# Reading a nanobody interface with RecO, substitution by substitution

Our target sequence, from the bacterial DNA repair protein RecO: MRQSNHTVLILETKPFFEHDKRCILFSKEHGKITALAKHAARASKKKIWALEPLTTASVTLFKGKSFQIITNYSVVDHFQTIRTSFNHLQYALFFCHIIKQCITEGQDNKELFNVALKTLTLCNHLEPISTITSFFYTSFIQIEGIANHKKVMHEKQYLMEIGNYLGYHLKPPLQLDESCKTPVK

Our starting binder, a nanobody of 123 residues: QLQLVESGGGLVQAGGSLRLSCTASRFAEVQGWFRQGPGKEREFVASIEYFERSTYYADSVKGRFTISRDNAKNTLYLQMNSLKSEDTAVYYCAAVLVRFGVGPRGESEYAYWGKGTRVTVSS

Predicted starting complex, target first:
Amino acid sequence: MRQSNHTVLILETKPFFEHDKRCILFSKEHGKITALAKHAARASKKKIWALEPLTTASVTLFKGKSFQIITNYSVVDHFQTIRTSFNHLQYALFFCHIIKQCITEGQDNKELFNVALKTLTLCNHLEPISTITSFFYTSFIQIEGIANHKKVMHEKQYLMEIGNYLGYHLKPPLQLDESCKTPVK
Amino acid sequence: QLQLVESGGGLVQAGGSLRLSCTASRFAEVQGWFRQGPGKEREFVASIEYFERSTYYADSVKGRFTISRDNAKNTLYLQMNSLKSEDTAVYYCAAVLVRFGVGPRGESEYAYWGKGTRVTVSS
């Protein structure tokens, strides 16, 4: 059985049995990868930052019978600054959710991977939310070939088109300063 | 708002070297150098992309100039070697905040500009 190395964005992790994690990974070259991390699910000092969402990592995958197994990993970018801002964190996770619903196993999507990295980098610099959402939504619409991509729209309109395309209802994340009527540019 | 401040210009003899710096107030995906010589239109010199780390050069400077960036300091550099009198110009730092796609950008796509730094190459 061969092992292979991948640079991935970790989109989701969930507990799997007592000691393991089930991870949804986005590979630039291979699209969606579902993999098990057998020793990373426990709260221990060695894994406090390694295998969690909103992380790019270099992983070694061993192809098992039913799942791929993460046998080694190294964090490339933890995006620590995103984690200091409630609003940016909520949007970063929301973008990962959209990406997870879009990607398929075995189908590369290099343009979407690059947009994901650019979007998370903008988040990690705490750029204005409206700048980040405008970039992500218009780029996503262009990559996936959704109609009417030349027109600047409000966030809810973008999300309606993206949601219809994906087959899901999408609502924007709640922002902490929602009581301030509108985000100001 | 992205602000760009150039430094390092000055007087230098032909054949000499000079290093320009440009400090950005925040992140920008594409940064570049443009120059405007006396009585000439502003022209592209070099650019660098943050993610792909690709560099692009005008033919007139290729092999003599090197663009680089220190991401920790948000500082763009232009190392200019083997300078010629034709290199006399005001050098401008310019930036694109974020963009879809890859490759060099035309001048009209750069939304943010510094005030420029003068380079004079004497014979």

The site is largely helical. RecO offers the nonpolar side chains of Leu122, Phe135 and Ile143, a positive charge at Lys118 and, in a loop, a negative charge at Glu127. Numbering runs sequentially along each chain, without an antibody scheme.

Every structure and outcome here is a computed view of the interface, with no laboratory measurement behind it. Substitutions are always in the binder, and each design is built on and compared with the current lead, the best design so far.

## Phe27 to Asn and Val98 to Asn

With Phe27 to Asn and Val98 to Asn, predicted binding is impaired. In the starting binder, Phe27 rests against RecO's Thr121, Leu122 and His125, and Val98 against its Leu122 and Phe135. The variant cannot be placed reliably. Polar amides probably cover this greasy patch poorly, though we cannot divide the blame between them.

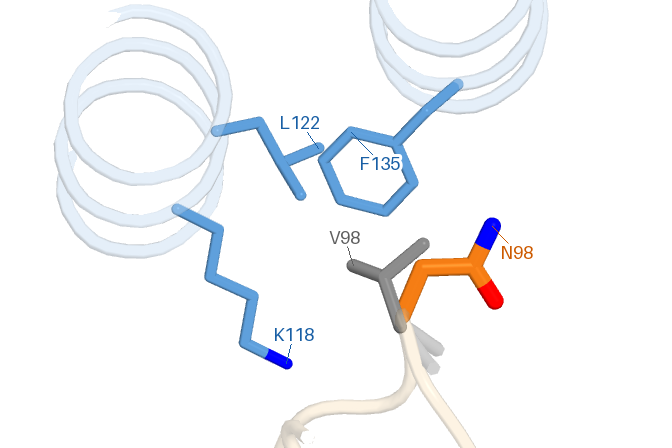
Val98 to Asn, overlaid on the earlier pose, with the old side chain gray, the new one orange and RecO's Lys118, Leu122 and Phe135 blue. Only one of the repeated predictions is pictured each time, with dashes for its possible hydrogen bonds; some don't hold up in repeat predictions, and the text doesn't count them.

## Phe27 to Met and Phe100 to His

For Phe27 to Met with Phe100 to His, the computed change in binding is a decrease. The binder's Phe100 lies against RecO's Val115, Ser139, Gln142 and Ile143. Histidine is more polar, while methionine at 27 stays greasy but gives up the flat ring. Either could matter, and we have no trustworthy pose to consult.

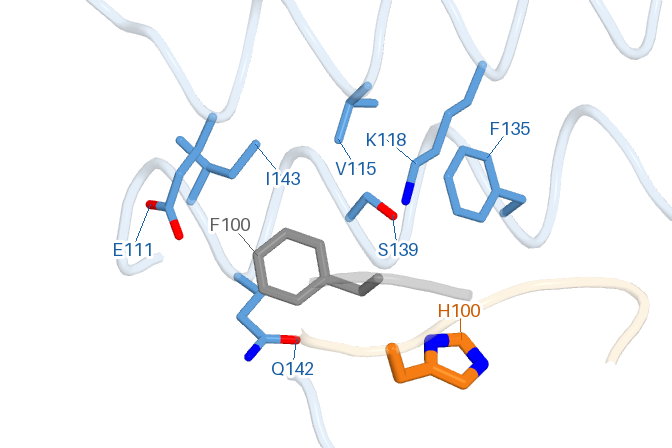
Phe100 to His, overlaid on the earlier pose, near RecO's Val115, Ser139, Gln142 and Ile143.

## Tyr50 to Thr

Relative to the current lead, Tyr50 to Thr is expected to be detrimental to binding. The tyrosine only grazes RecO's Thr121, and the variant's placement is uncertain, so the contacts do not explain the loss. Perhaps the ring supports neighbouring binder residues.

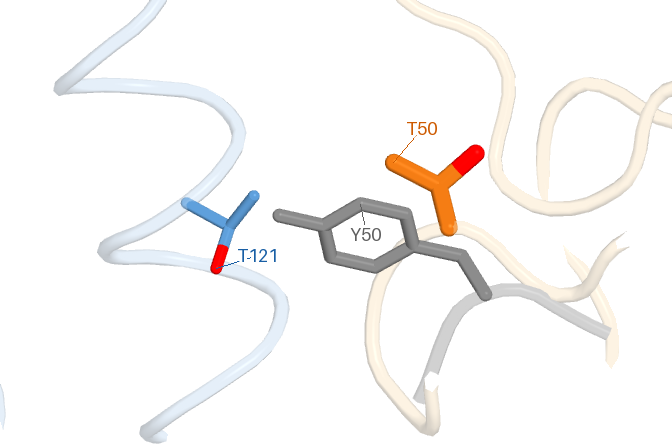
Tyr50 to Thr beside RecO's Thr121.

## Phe27 to Glu and Gly101 to Ser

Phe27 to Glu with Gly101 to Ser makes modelled binding weaker. No dependable pose emerges, so we reason from the old contacts. Glutamate would bring a charge to RecO's Leu122, near the already negative Glu127. The binder's Gly101 makes a backbone hydrogen bond to RecO's Lys118, and adding a side chain might disturb that geometry.

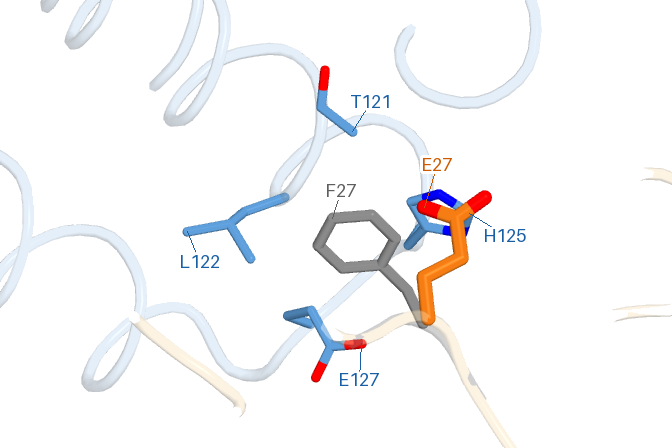
Phe27 to Glu, overlaid on the earlier pose, with RecO's Thr121, Leu122, His125 and Glu127.

## Arg99 to Tyr

Binding under Arg99 to Tyr is predicted to be impaired. Arg99 has a backbone hydrogen bond to RecO's Lys118, which tyrosine could in principle keep. With no reliable structure for the variant, the cause remains open. The starting binder is still the current lead.

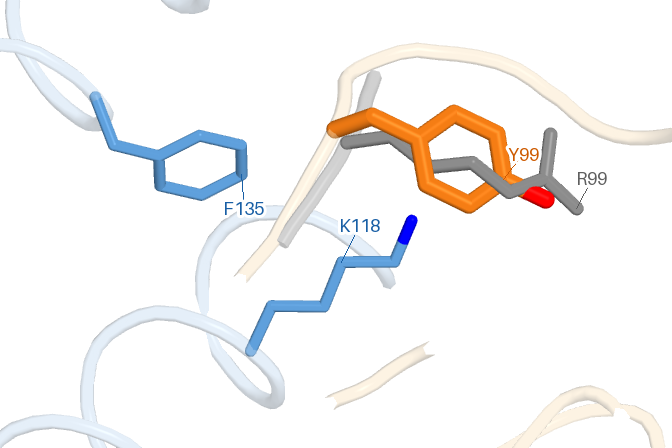
Arg99 to Tyr near RecO's Lys118 and Phe135.

## Leu97 to Gln and Phe100 to Leu

For Leu97 to Gln with Phe100 to Leu, we see a large increase in computed binding. Leu97 merely brushes RecO's Thr131, whereas glutamine forms a hydrogen bond to its Glu127. The binder's Phe27 also gains a backbone hydrogen bond to that glutamate. At 100, leucine retains the packing against RecO's Gln142 and Ile143 but lets go of Val115 and Ser139.

The new polar bonds are a plausible explanation, although the smaller leucine may also help the loop settle. Both substitutions go forward in the current lead.

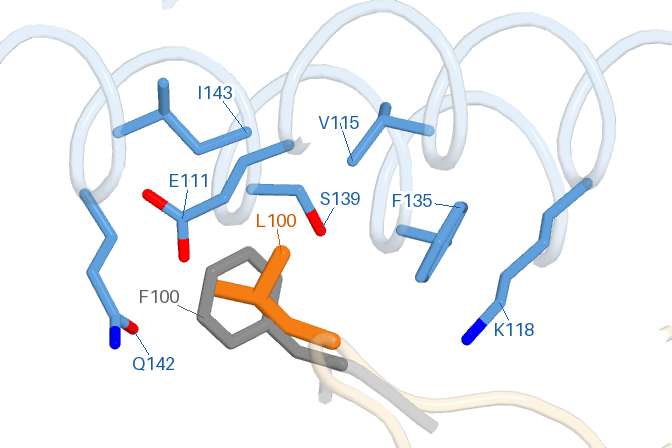
Phe100 to Leu among RecO's Val115, Ser139, Gln142 and Ile143.

## Leu100 to Pro

Against the current lead, Leu100 to Pro is expected to be highly detrimental to binding. Proline meets RecO's Ser139 in place of Gln142 and Ile143. The damage also travels: RecO's Glu127 loses its packing with the binder's Arg26 and its hydrogen bonds with Phe27 and Gln97. Proline's constrained backbone probably reshapes the loop and shifts how the nanobody sits.

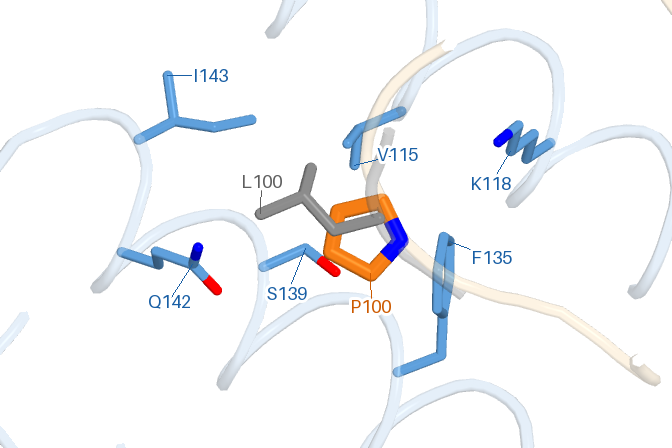
Leu100 to Pro with RecO's Ser139, Gln142 and Ile143.

## Arg26 to Asp and Phe51 to Tyr

Arg26 to Asp with Phe51 to Tyr makes predicted binding far weaker. Arg26 forms a salt bridge with RecO's Glu127, and aspartate would turn that attraction into repulsion. Phe51 leans on RecO's Lys118 and Thr121, where an added hydroxyl may fit badly. The charge reversal is the natural suspect, but it is not tested alone, and the variant has no convincing pose.

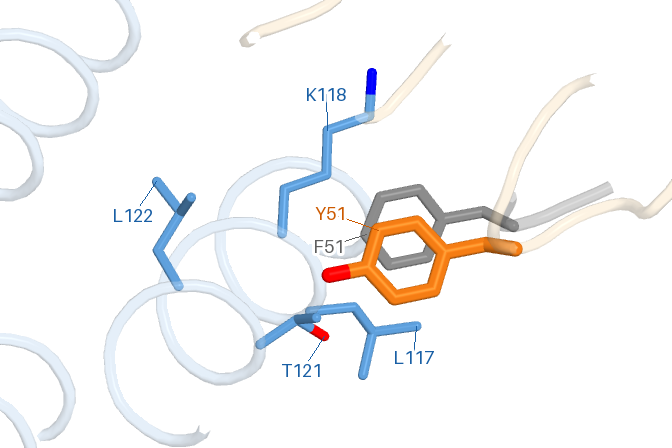
Phe51 to Tyr, overlaid on the earlier pose, with RecO's Leu117, Lys118, Thr121 and Leu122.

## Val102 to Ser

With Val102 to Ser, modelled binding is improved. Valine hardly reaches RecO's Asn114, and serine makes no lasting contact with the target, so contacts do not account for the gain. A small polar residue may simply be more comfortable facing water. Ser102 joins the current lead.

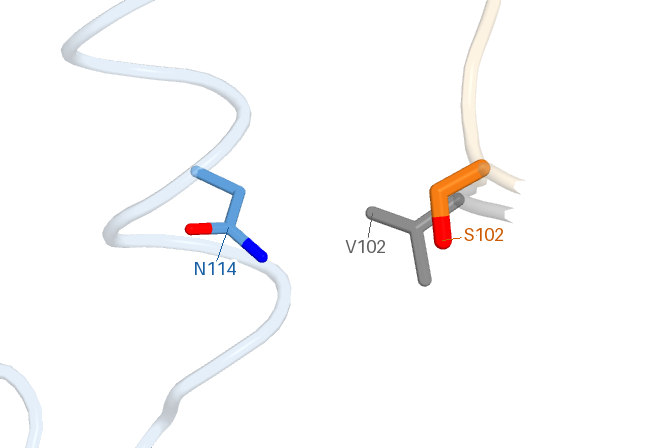
Val102 to Ser near RecO's Asn114.

## Gln97 to Ile

The computed effect of Gln97 to Ile is a decrease in binding. Isoleucine cannot make glutamine's hydrogen bond to RecO's Glu127 and only skims its Leu122. The binder's Arg26 also loses its packing against that glutamate. This single substitution supports the idea that the amide at 97 contributes in its own right, and glutamine stays.

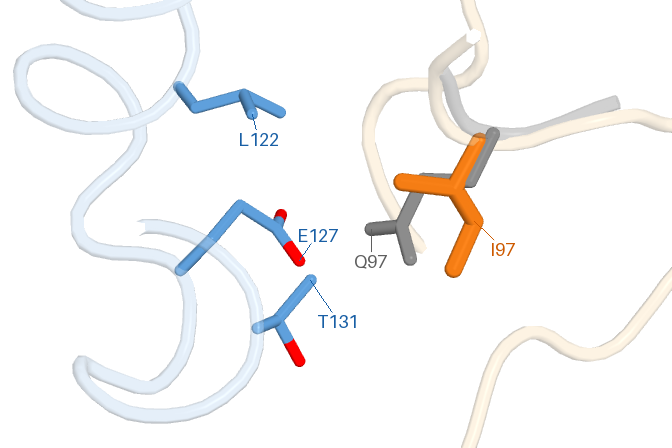
Gln97 to Ile with RecO's Leu122, Glu127 and Thr131.

## Arg26 to Lys and Leu100 to Thr

Relative to the current lead, Arg26 to Lys with Leu100 to Thr is predicted to be very harmful to binding. Lysine keeps the charge but lacks arginine's broad, forked end for pairing with RecO's Glu127. Threonine offers less nonpolar surface than leucine to RecO's Gln142 and Ile143. The complex is too uncertain to show new contacts, and either change could be responsible.

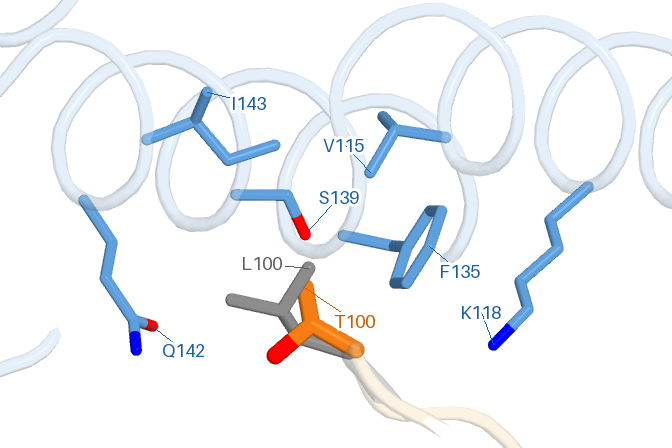
Leu100 to Thr near RecO's Phe135, Gln142 and Ile143.

## Phe27 to Val and Leu100 to Phe

Phe27 to Val with Leu100 to Phe makes computed binding much weaker. Valine is probably too short to span RecO's Thr121, Leu122 and His125, though we have no credible pose to confirm it. Phenylalanine at 100 is accommodated in the starting binder, but may fit less well beside RecO's Gln142 and Ile143 now that the binder's loop has changed.

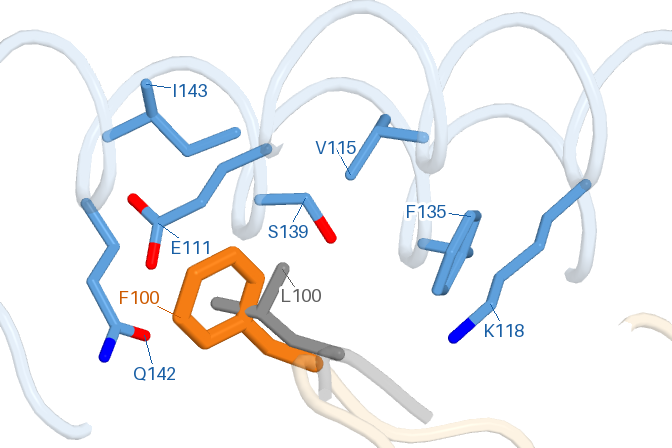
Leu100 to Phe among RecO's Val115, Ser139, Gln142 and Ile143.

## Gln31 to Met and Arg105 to Pro

Under Gln31 to Met and Arg105 to Pro, predicted binding is improved. Position 31 has no persistent target contact before or after. Arg105 holds a positive charge close to RecO's Lys118, and proline removes it without adding a contact. Relief of repulsion is a reasonable inference, although either substitution might also steady the nanobody itself. Both enter the current lead.

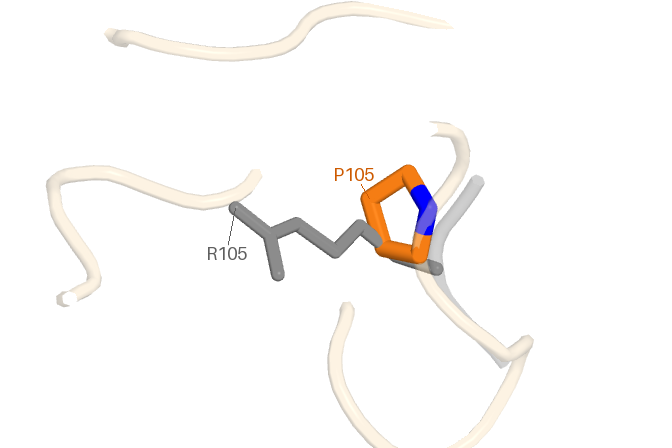
Arg105 to Pro, with no RecO residue close enough to be drawn.

## Arg26 to His and Phe51 to Val

For Arg26 to His with Phe51 to Val, the modelled change in binding is a decrease. Histidine still touches RecO's Glu127, but a hydrogen bond replaces the salt bridge. Valine gives up Phe51's packing against RecO's Leu117, Lys118 and Thr121. The binder's Tyr50 picks up a hydrogen bond to RecO's His125, apparently too little to compensate.

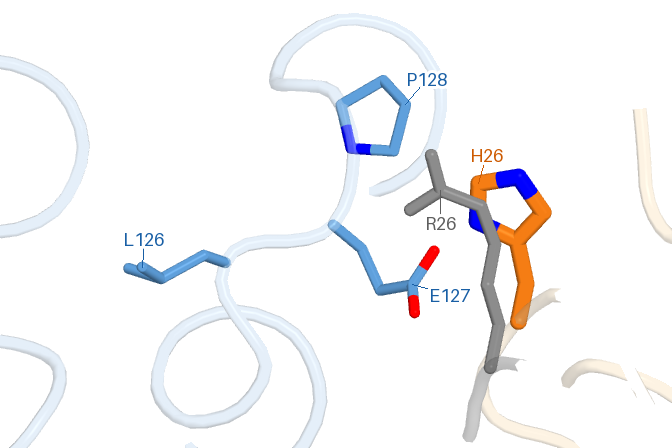
Arg26 to His beside RecO's Leu126, Glu127 and Pro128.

## Arg26 to Tyr

Compared with the current lead, Arg26 to Tyr is expected to be severely detrimental to binding. Neutral tyrosine cannot form arginine's salt bridge with RecO's Glu127, and the variant finds no well-defined placement. Because position 26 changes alone, this is our clearest evidence that the arginine matters.

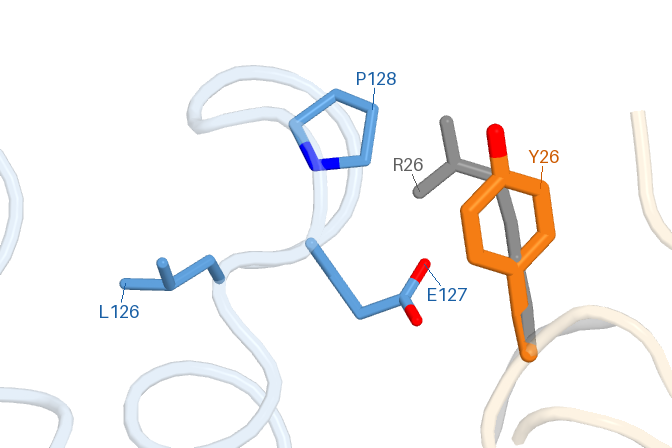
Arg26 to Tyr, overlaid on the earlier pose, with RecO's Leu126, Glu127 and Pro128.

## The substitutions carried forward

The best design overall carries Gln31 to Met, Leu97 to Gln, Phe100 to Leu, Val102 to Ser and Arg105 to Pro. Its predicted binding is far better than the starting binder's, and its interface is modelled with confidence.

Here is its sequence: QLQLVESGGGLVQAGGSLRLSCTASRFAEVMGWFRQGPGKEREFVASIEYFERSTYYADSVKGRFTISRDNAKNTLYLQMNSLKSEDTAVYYCAAVQVRLGSGPPGESEYAYWGKGTRVTVSS

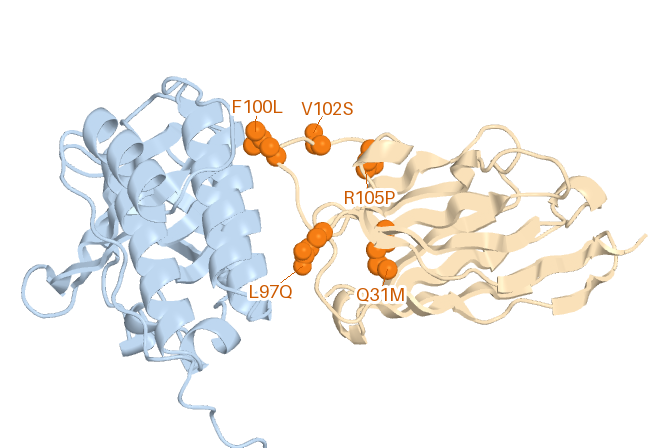
The whole final complex, with RecO pale blue, the nanobody pale orange and the side chains that differ from the start as orange spheres.

So what does RecO want from a binder? Around its Glu127, the predictions favor complementary polar partners: a salt bridge from the binder's Arg26 and a hydrogen bond from Gln97. Around its Lys118, they favor a binder that keeps the salt bridge from Glu29, never varied here, and the backbone hydrogen bonds from Arg99 and Gly101, probably with no positive charge at 105.

Across the helices, the favored design supplies nonpolar packing. Its Phe27 covers RecO's Thr121, Leu122 and His125, and its Tyr50 and Phe51 rings meet RecO's Thr121. Its Val98 sits on RecO's Leu122 and Phe135, and its Leu100 on RecO's Ser139, Gln142 and Ile143. At binder position 102, serine is preferred to valine.

The predictions argue most directly against tyrosine at binder position 26 or 99, threonine at 50, isoleucine at 97 and proline at 100. They also discourage replacing Phe27, Phe51, Val98 or Gly101, although that evidence comes only from paired substitutions.